Mutations in an antibody Fv against a winged helix domain

A leucine on one of the target's helices lay at the heart of the modelled site, where both antibody chains met it. The target was a winged helix DNA-binding domain-containing protein from Bacteroidota, and the binder was an antibody Fv of 223 residues.

Target sequence: MGLIDNINKLFDHRIRLGIMSILMVNEEVDFNRLKELLNVTDGNLASHTKTLEKAEYIKIEKSFIGKKPNTRYAATPLGKLSFKKHIEALENIIKNQN

Starting design: VH: QVQLQESGPGLVKPSETLSLTCTVSGFSISKGQWHWVRQAPGKGLEWLGVIARNGFTAYNTPFTSRLTISVDTSKNQFSLKLSSVTAADTAVYYCARQGNGPLDHWGQGTLVTVSS VL: EIVLTQSPDFQSVTPKEKVTITCRASQSIGTWLHWYQQKPDQSPKLLIKHASTLQSGIPSRFSGSGSGTDFTLTINSLEAEDAATYYCQQYKSLPLTFGQGTKLEIK

Computed backbone of the complex, before any changes:
Amino acid sequence: MGLIDNINKLFDHRIRLGIMSILMVNEEVDFNRLKELLNVTDGNLASHTKTLEKAEYIKIEKSFIGKKPNTRYAATPLGKLSFKKHIEALENIIKNQN
Amino acid sequence: QVQLQESGPGLVKPSETLSLTCTVSGFSISKGQWHWVRQAPGKGLEWLGVIARNGFTAYNTPFTSRLTISVDTSKNQFSLKLSSVTAADTAVYYCARQGNGPLDHWGQGTLVTVSS
Amino acid sequence: EIVLTQSPDFQSVTPKEKVTITCRASQSIGTWLHWYQQKPDQSPKLLIKHASTLQSGIPSRFSGSGSGTDFTLTINSLEAEDAATYYCQQYKSLPLTFGQGTKLEIK
């Protein structure tokens, strides 16, 4: 088992890492808030959230506030557990550098 | 399209290990999330566990000490091992795929009877 | 653990009637609830996903509604082939749980 074998490649991108970090501590976050926190473009956020959705690590819920679309994001149970495992893998790398 | 098929022994002796395999066709097992669910005769559905991408597993609480779910990517299969079985483990066992939240594809189910 | 309680446990119904089955969650699950149909000696079949979205290939007489803790499956104009056991299921949090089931029989 190699040192980095437990690193989840889907979380090995700064934007997807950021998305999951935000969703670990917030039950639900909308598109504008997530874009603001990550300081990314609409297209860039949409692409990375789609990647996480296809892996079923997040759920995307679309609705309307009046006539304006409102997209909200939440981590799934597997997304939360998978991200926790990813963080633990990083901790083990640091601890086992001896 | 996507098809799941359970296989394994239909009779298992008490205290032994129940072992089942689910063969997946029409979809790459490395791209899905895969569940085992069982149903005792005349009873409701009971979730056993899931194996997600990259081999991550989660098990229902009563089974954490006895249940192992694993994947064989080369055969496009995932499997269940349930140790130390009793008559209470007699059930129809289903494998299922999770697609965008729900379990959208199910195998036909296989009855496993635990009896001496 | 999120407990799902269905009502009724059993209902004997006449064809062409409207049938309503309820599912109550022990805590809020948003719209993270799905409905399955299981006919005798068959595996479960997905009917409704995310509380209200009809699965492809399912007749339009089936519909779902609700959010939070209270959910409803409706069969508008029941047909004989709808005799089955119906289950709700949540995956808002682990473990994944099912309701105890509602069995519909035809009079």

All structures and binding changes described here were computed, not measured. Residues are numbered sequentially along each chain, without an antibody numbering scheme.

That leucine, target Leu78, was initially surrounded by heavy-chain Gln33, Val50 and Ala52 and light-chain Tyr91. Its neighbour Pro77 lay against light-chain Tyr91 and Leu94. Charged target residues bordered this nonpolar patch: Glu56 met CDR-H3, while Lys59, Glu61 and Glu27 faced the light chain. The starting sequence served as the first working design.

1. Swapped into the working design, heavy-chain V50I and N54D boosted predicted binding to the target. In CDR-H2, Val50 had rested against target Leu78, whereas the larger Ile50 made no lasting contact. Position 54 traded the asparagine's hydrogen bond to target Asn8 for one between the aspartate and target Ser82. A carboxylate is a good acceptor for a serine hydroxyl, which may have helped, but neither mutation was tested alone. Both were carried forward.

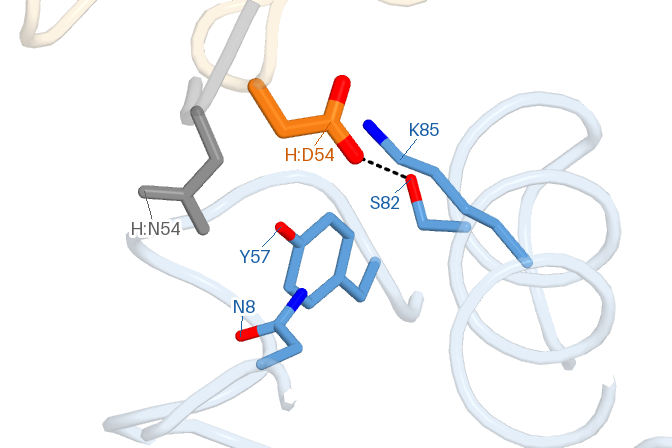
Heavy-chain N54D, with the old side chain in gray, the new one in orange, and target Asn8, Tyr57, Ser82 and Lys85 in blue. Only one of the repeated predictions is pictured each time, with dashes for its possible hydrogen bonds; the text counts only contacts that most of the models share.

2. Introduced into the binder, heavy-chain G101L gave a greatly improved predicted affinity. This CDR-H3 glycine had offered only a backbone hydrogen bond to target Glu56. Leucine preserved that bond and laid its side chain against target Lys59 and Thr76. Although both are polar residues, the lysine's methylene chain and the threonine's methyl group provide nonpolar surface, and covering it probably accounted for the gain. Leu101 joined the working design.

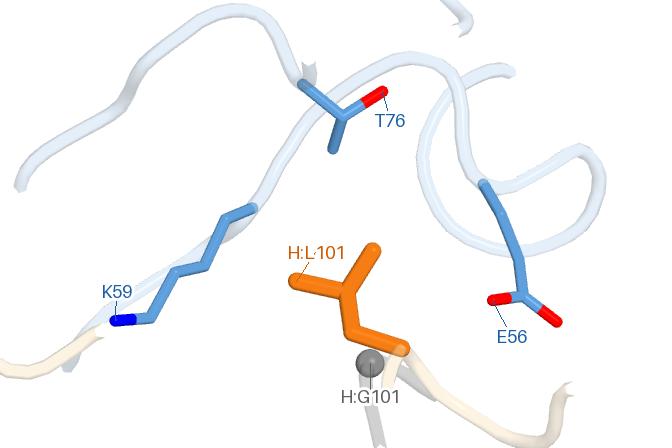
Heavy-chain G101L with target Glu56, Lys59 and Thr76.

3. Heavy-chain A52D, modelled against the target, was a regression from the working design. Like the alanine, the aspartate touched target Leu78, and it added a hydrogen bond to target Ser82. Heavy-chain Asp54 gave up that serine and bonded to target Asn8 and Tyr57 instead. The added hydrogen bonding apparently did not repay the cost of placing a charge beside a leucine and close to another carboxylate. Ala52 was kept.

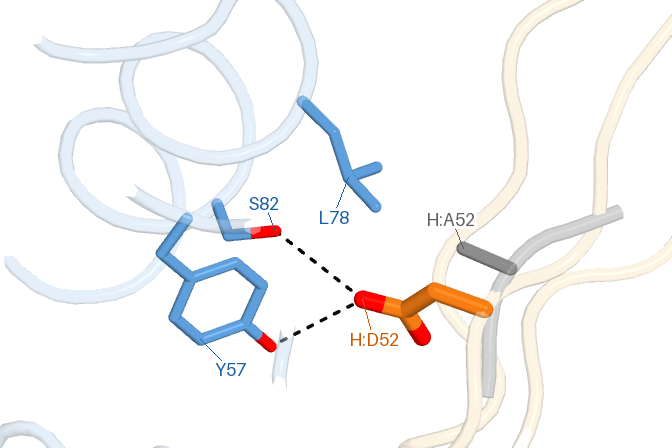
Heavy-chain A52D with target Tyr57, Leu78 and Ser82.

4. Our model suggested that heavy-chain Q98H severely hindered recognition of the target. In CDR-H3, histidine both touched and hydrogen-bonded to target Glu56, as glutamine had. Further along the loop, however, heavy-chain Leu101 lost its backbone bond to Glu56 and its packing against target Lys59 and Thr76. The rigid ring may have satisfied Glu56 only by displacing the loop, and a new contact between light-chain Leu94 and target Leu81 did not compensate. Gln98 stayed.

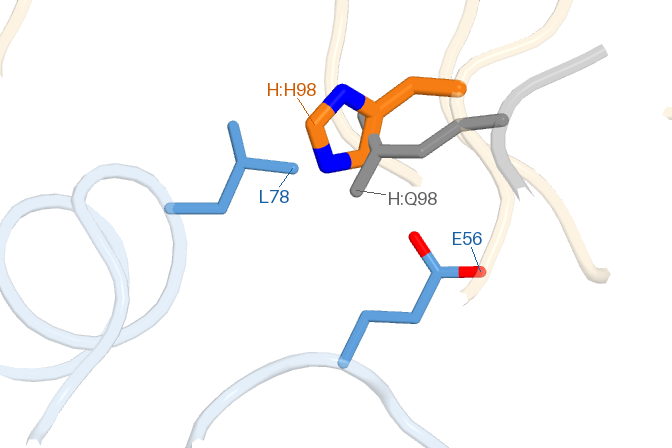
Heavy-chain Q98H with target Glu56 and Leu78.

5. Following heavy-chain R53I, predicted binding to the target was reduced. In the working design, this CDR-H2 arginine lay against target Ala55. Isoleucine lost that contact and only grazed target Tyr57. A shorter side chain that branches near the backbone probably could not reach the surface available to the long, flexible arginine. The mutant was set aside.

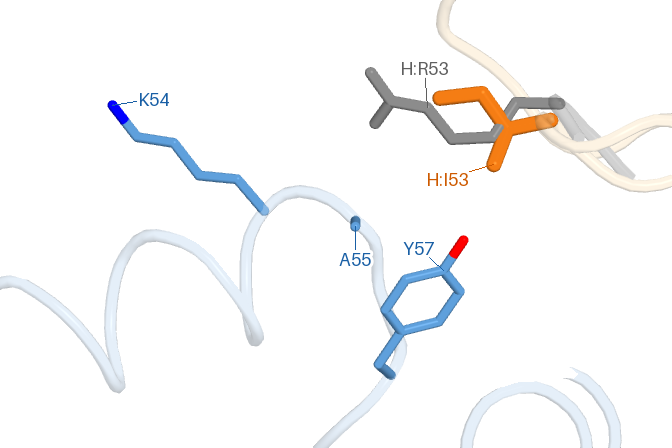
Heavy-chain R53I with target Lys54, Ala55 and Tyr57.

6. Placed in the working design, light-chain W32Y sharply impaired computed binding. The CDR-L1 tryptophan had spanned target Lys59, Ala74 and Thr76, while tyrosine merely brushed Lys59 and Ala75. Heavy-chain Leu101 and light-chain His50 also came away from Lys59, and light-chain Thr31 lost its bond to target Glu61. Heavy-chain Asp54 and Phe56 picked up contacts elsewhere without making up the difference. The broad indole seemed to organize the packing around Lys59 in a way that a single ring could not, and Trp32 was retained.

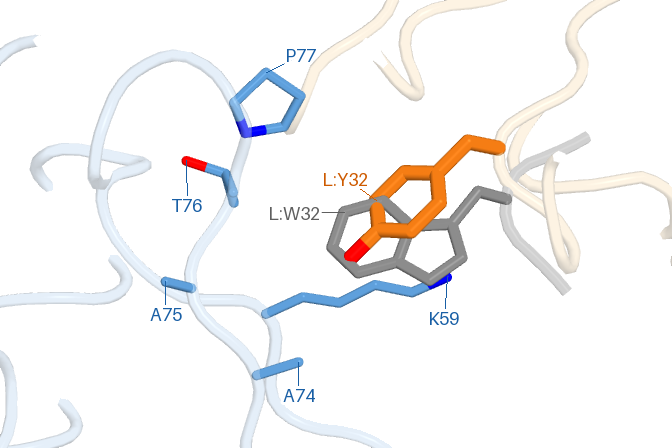
Light-chain W32Y with target Lys59, Ala74, Ala75, Thr76 and Pro77.

7. Introduced together, heavy-chain L101G and light-chain K92Y left the predicted affinity badly compromised. Glycine kept the backbone bond to target Glu56 but surrendered the packing on target Lys59 and Thr76. In CDR-L3, tyrosine replaced a salt bridge to target Glu27 with glancing contacts to Glu27 and Pro77. Light-chain Thr31 also lost its bonds to target Lys59 and Glu61. Undoing mutant 2 could explain a large loss by itself, so the cost of removing the salt bridge remained uncertain. Neither mutation was kept.

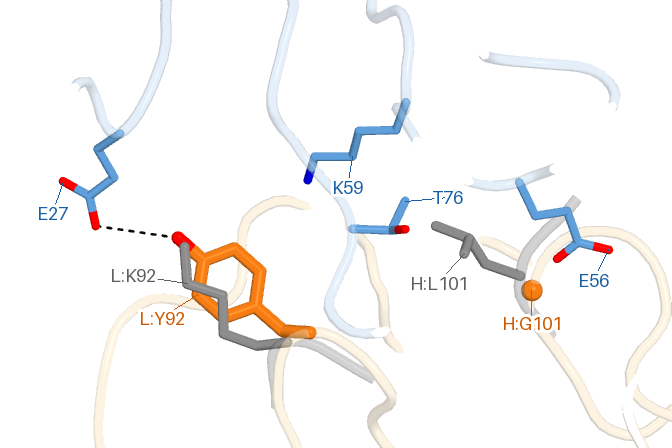
Heavy-chain L101G and light-chain K92Y with target Glu27, Glu56, Lys59 and Thr76.

8. For heavy-chain R53V, the computed result was a step back from the working design. Valine gave up the arginine's contact with target Ala55 and found no stable partner. Elsewhere, heavy-chain Phe56 gained contact with target Leu78, and light-chain Leu94 with target Leu81. Taken with the isoleucine mutant, this suggested that position 53 needed reach more than compact hydrophobic bulk. Arg53 remained.

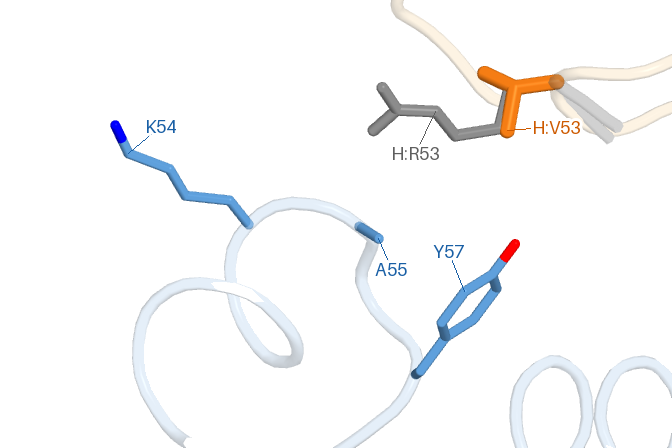
Heavy-chain R53V with target Lys54, Ala55 and Tyr57.

9. Our model indicated that heavy-chain G99P and N100D strongly hindered recognition of the target. Gly99 had lightly touched target Glu56, and the backbone of Asn100 had hydrogen-bonded to it. The mutant could not be placed reliably on the target, so there were no new contacts to interpret. Proline might have forbidden a loop shape open to glycine, and aspartate might have repelled Glu56, but both ideas were conjecture. The pair was discarded.

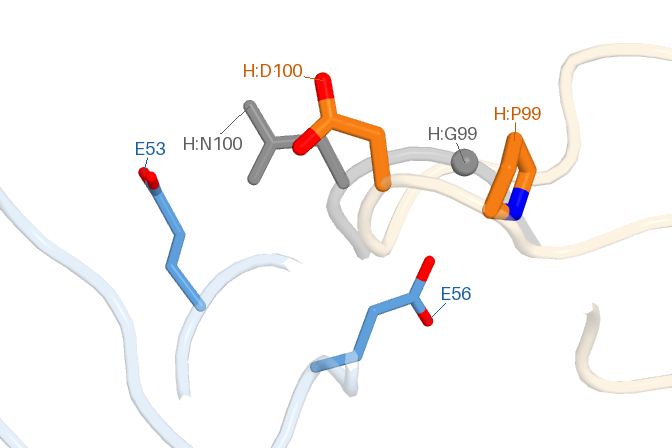
Heavy-chain G99P and N100D with target Glu53 and Glu56.

10. Following heavy-chain A52F and light-chain S93V, modelled binding was greatly reduced. Phenylalanine maintained the alanine's contact with target Leu78 and extended to Leu81, while valine lost the serine's faint contact with target Pro77. Heavy-chain Arg53 gained a hydrogen bond to the backbone of target Ala55, but heavy-chain Asn100 lost its backbone bond to target Glu56. A bulky ring in an alanine's space may have shifted the heavy chain's fit, although the valine could have contributed too. The working design was unchanged.

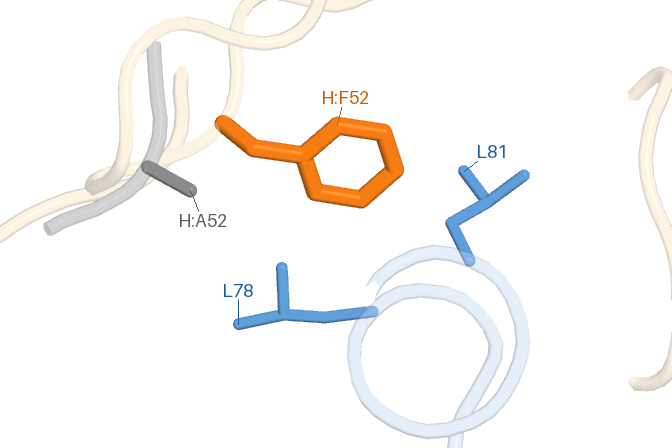
Heavy-chain A52F with target Leu78 and Leu81.

11. Swapped into the working design, heavy-chain L101G and light-chain T31S greatly impaired predicted binding. The serine hydroxyl reproduced the threonine's hydrogen bonds to target Lys59 and Glu61, whereas glycine again removed the leucine's packing against target Lys59 and Thr76. New contacts from heavy-chain Gln33 to target Ala55 and Glu56, and from heavy-chain Asp54 to target Asn8, did not rescue the mutant. Given mutant 2, the missing leucine was the likelier cause. Both mutations were dropped.

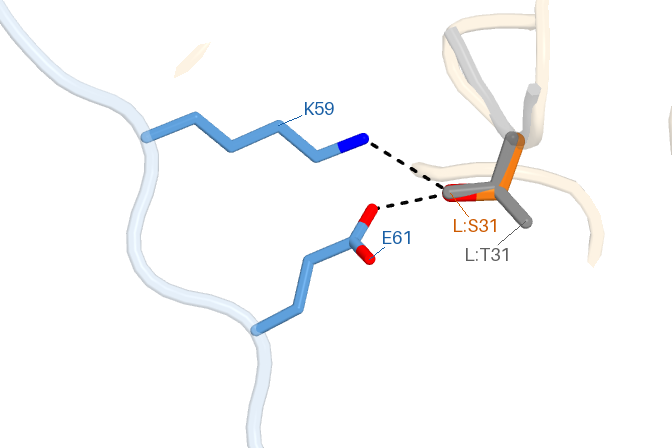
Light-chain T31S with target Lys59 and Glu61.

12. Introduced on its own, heavy-chain F56L improved the expected affinity. In the working design, this CDR-H2 phenylalanine had contacted only target Leu81. Leucine settled against both Leu81 and Lys85, which lie a turn apart on the target helix. Its smaller, branched side chain probably fitted between them better than a flat ring did. Leu56 was carried forward.

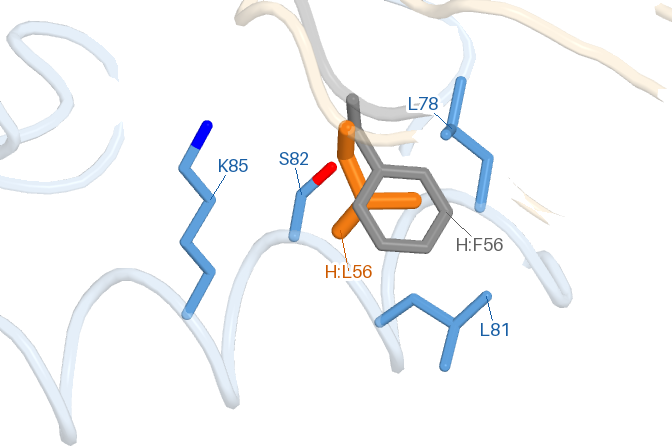
Heavy-chain F56L with target Leu78, Leu81, Ser82 and Lys85.

13. Heavy-chain L56Y with light-chain K92W, modelled against the target, was a large regression from the working design. Tyrosine held target Leu81 but lost Lys85, echoing the phenylalanine. Tryptophan could not replace the lysine's salt bridge and only skimmed target Glu27 and Pro77, though light-chain Trp32 gained contact with Pro77. A poorer fit on the helix and the lost charge pair were both plausible causes, and their shares could not be separated. Neither mutation was adopted.

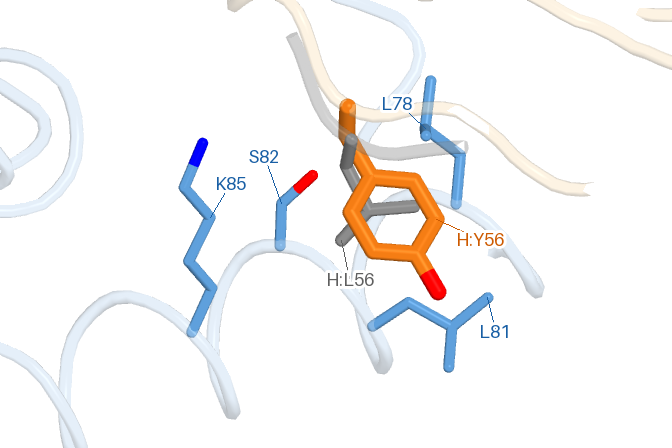
Heavy-chain L56Y with target Leu78, Leu81, Ser82 and Lys85.

14. Our model suggested that light-chain S93K did not appreciably affect recognition of the target. Serine and lysine alike made only marginal contact with target Pro77. This CDR-L3 side chain probably faced mostly solvent, where extra length and charge mattered little. The working design kept Ser93.

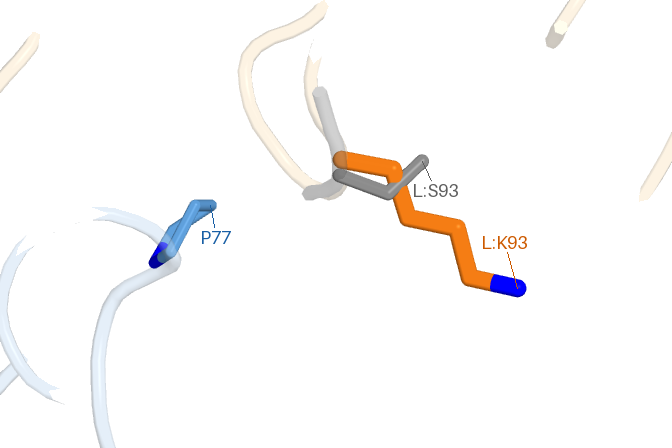
Light-chain S93K with target Pro77.

15. Following light-chain T31H and H50Q, computed binding was reduced. The small hydroxyl side chain of Thr31 had hydrogen-bonded to target Lys59 and Glu61, and histidine made no persistent contact in its place. In CDR-L2, glutamine still lay against Lys59, as His50 had, and heavy-chain Arg53 gained a bond to the backbone of target Lys54. The contacts pointed toward position 31, although no mutant isolated that change. The pair was set aside.

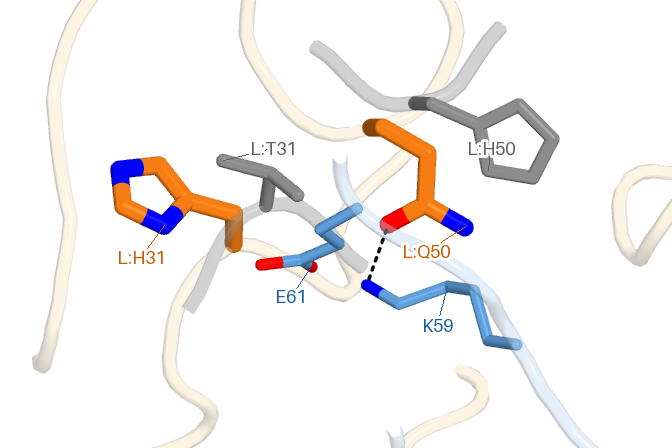
Light-chain T31H and H50Q with target Lys59 and Glu61.

16. Placed in the working design, heavy-chain D54K and G55A left predicted binding about the same. Asp54 had hydrogen-bonded to target Ser82 and, through its own backbone, to target Lys85. Lysine bonded to the backbone of target Asp5 instead, and alanine lost the glycine's slight contact with Lys85. With several polar partners in reach, position 54 seemed able to accommodate even a charge reversal, at least in this pairing. Asp54 and Gly55 stayed.

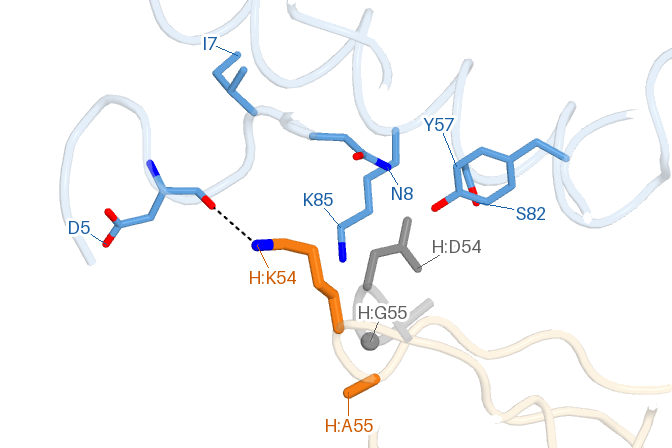
Heavy-chain D54K and G55A with target Asp5, Asn8, Ser82, Lys85 and nearby residues.

17. Introduced into the binder, heavy-chain L101R and light-chain W32Q severely compromised the predicted affinity. Both original side chains had packed against target Lys59 and Thr76, with the tryptophan also covering target Ala74. No dependable arrangement of the mutant complex emerged, so contacts could not explain the result. Making both residues polar, and bringing a positive charge near Lys59, plausibly dismantled their shared packing. Neither mutation was kept.

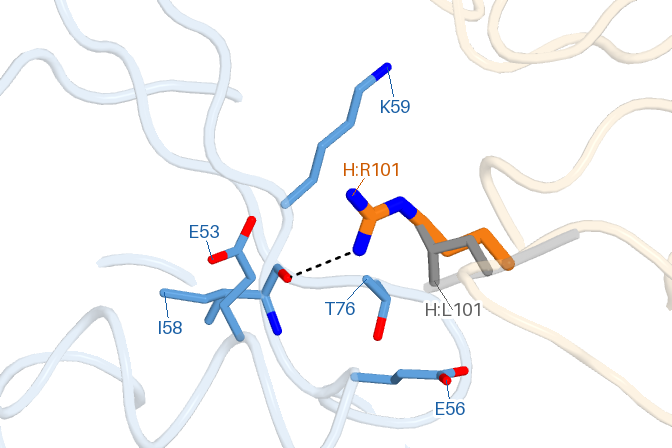
Heavy-chain L101R with target Glu53, Glu56, Ile58, Lys59 and Thr76.

18. For heavy-chain Q33H with I50V, the computed result was an improvement on the working design. In CDR-H1, Gln33 had by this stage contacted only target Leu78. Histidine kept that contact, leaned on target Glu56 and hydrogen-bonded to the backbone of target Ala55, as suits a ring with both a flat face and polar edges. Returning position 50 to valine restored the Leu78 contact that isoleucine lacked. Either mutation or both could have produced the gain, and both were kept.

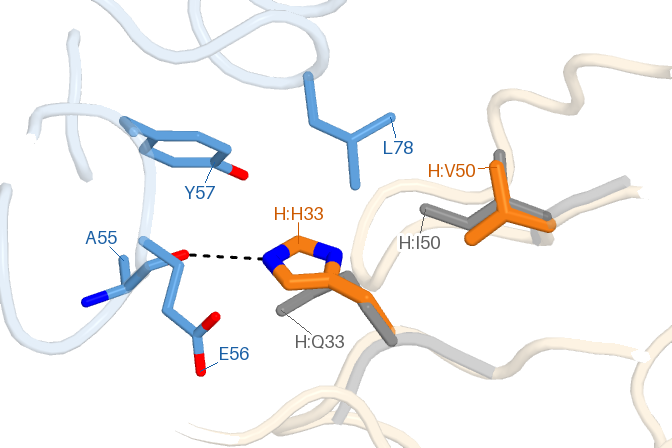
Heavy-chain Q33H and I50V with target Ala55, Glu56, Tyr57 and Leu78.

Mutant 18 was the best design of the series, with a confidently modelled interface and predicted binding far better than at the start. It carried heavy-chain Q33H, N54D, F56L and G101L. Heavy-chain position 50 had returned to valine, and the light chain was unchanged.

Final design: VH: QVQLQESGPGLVKPSETLSLTCTVSGFSISKGHWHWVRQAPGKGLEWLGVIARDGLTAYNTPFTSRLTISVDTSKNQFSLKLSSVTAADTAVYYCARQGNLPLDHWGQGTLVTVSS VL: EIVLTQSPDFQSVTPKEKVTITCRASQSIGTWLHWYQQKPDQSPKLLIKHASTLQSGIPSRFSGSGSGTDFTLTINSLEAEDAATYYCQQYKSLPLTFGQGTKLEIK

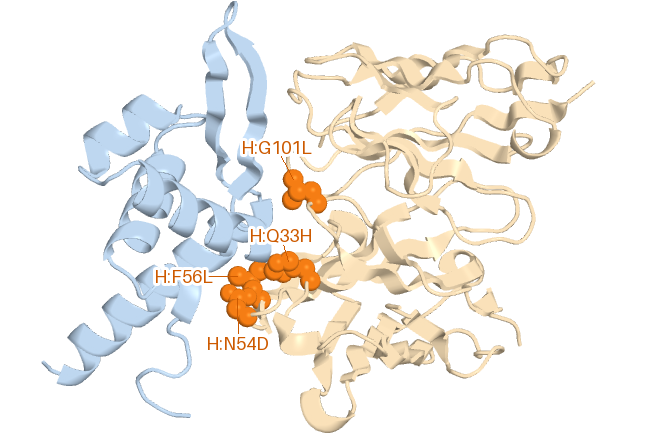
The whole final complex, with the target in pale blue, the binder in pale orange, and the side chains that differ from the start as orange spheres.

Most clearly, the predictions favored hydrophobic cover over target Lys59 and Thr76, supplied by heavy-chain Leu101 and the broad ring of light-chain Trp32. At target Glu56, they favored heavy-chain Gln98 and a CDR-H3 shape that preserved the backbone bonds from Asn100 and Leu101. Along the target helix, modest aliphatic side chains fared best: heavy-chain Ala52, and possibly Val50, against Leu78, and heavy-chain Leu56 against Leu81 and Lys85. The long heavy-chain Arg53 was preferred beside target Ala55.

Paired mutations gave less certain support for heavy-chain His33, a small hydroxyl at light-chain position 31 facing target Lys59 and Glu61, and a positive charge at light-chain position 92 opposite target Glu27. Heavy-chain position 54 and light-chain position 93 appeared to tolerate other polar residues.

The predictions disfavored stripping the side chain from heavy-chain Leu101 or shrinking light-chain Trp32. In the heavy chain, they also argued against negative charge and probably bulk at position 52, short branched residues at 53, aromatic rings at 56, histidine at 98, and proline with aspartate at 99 and 100. Extra contacts were no guarantee of better predicted binding, especially when they came at the expense of those around target Glu56 and Lys59.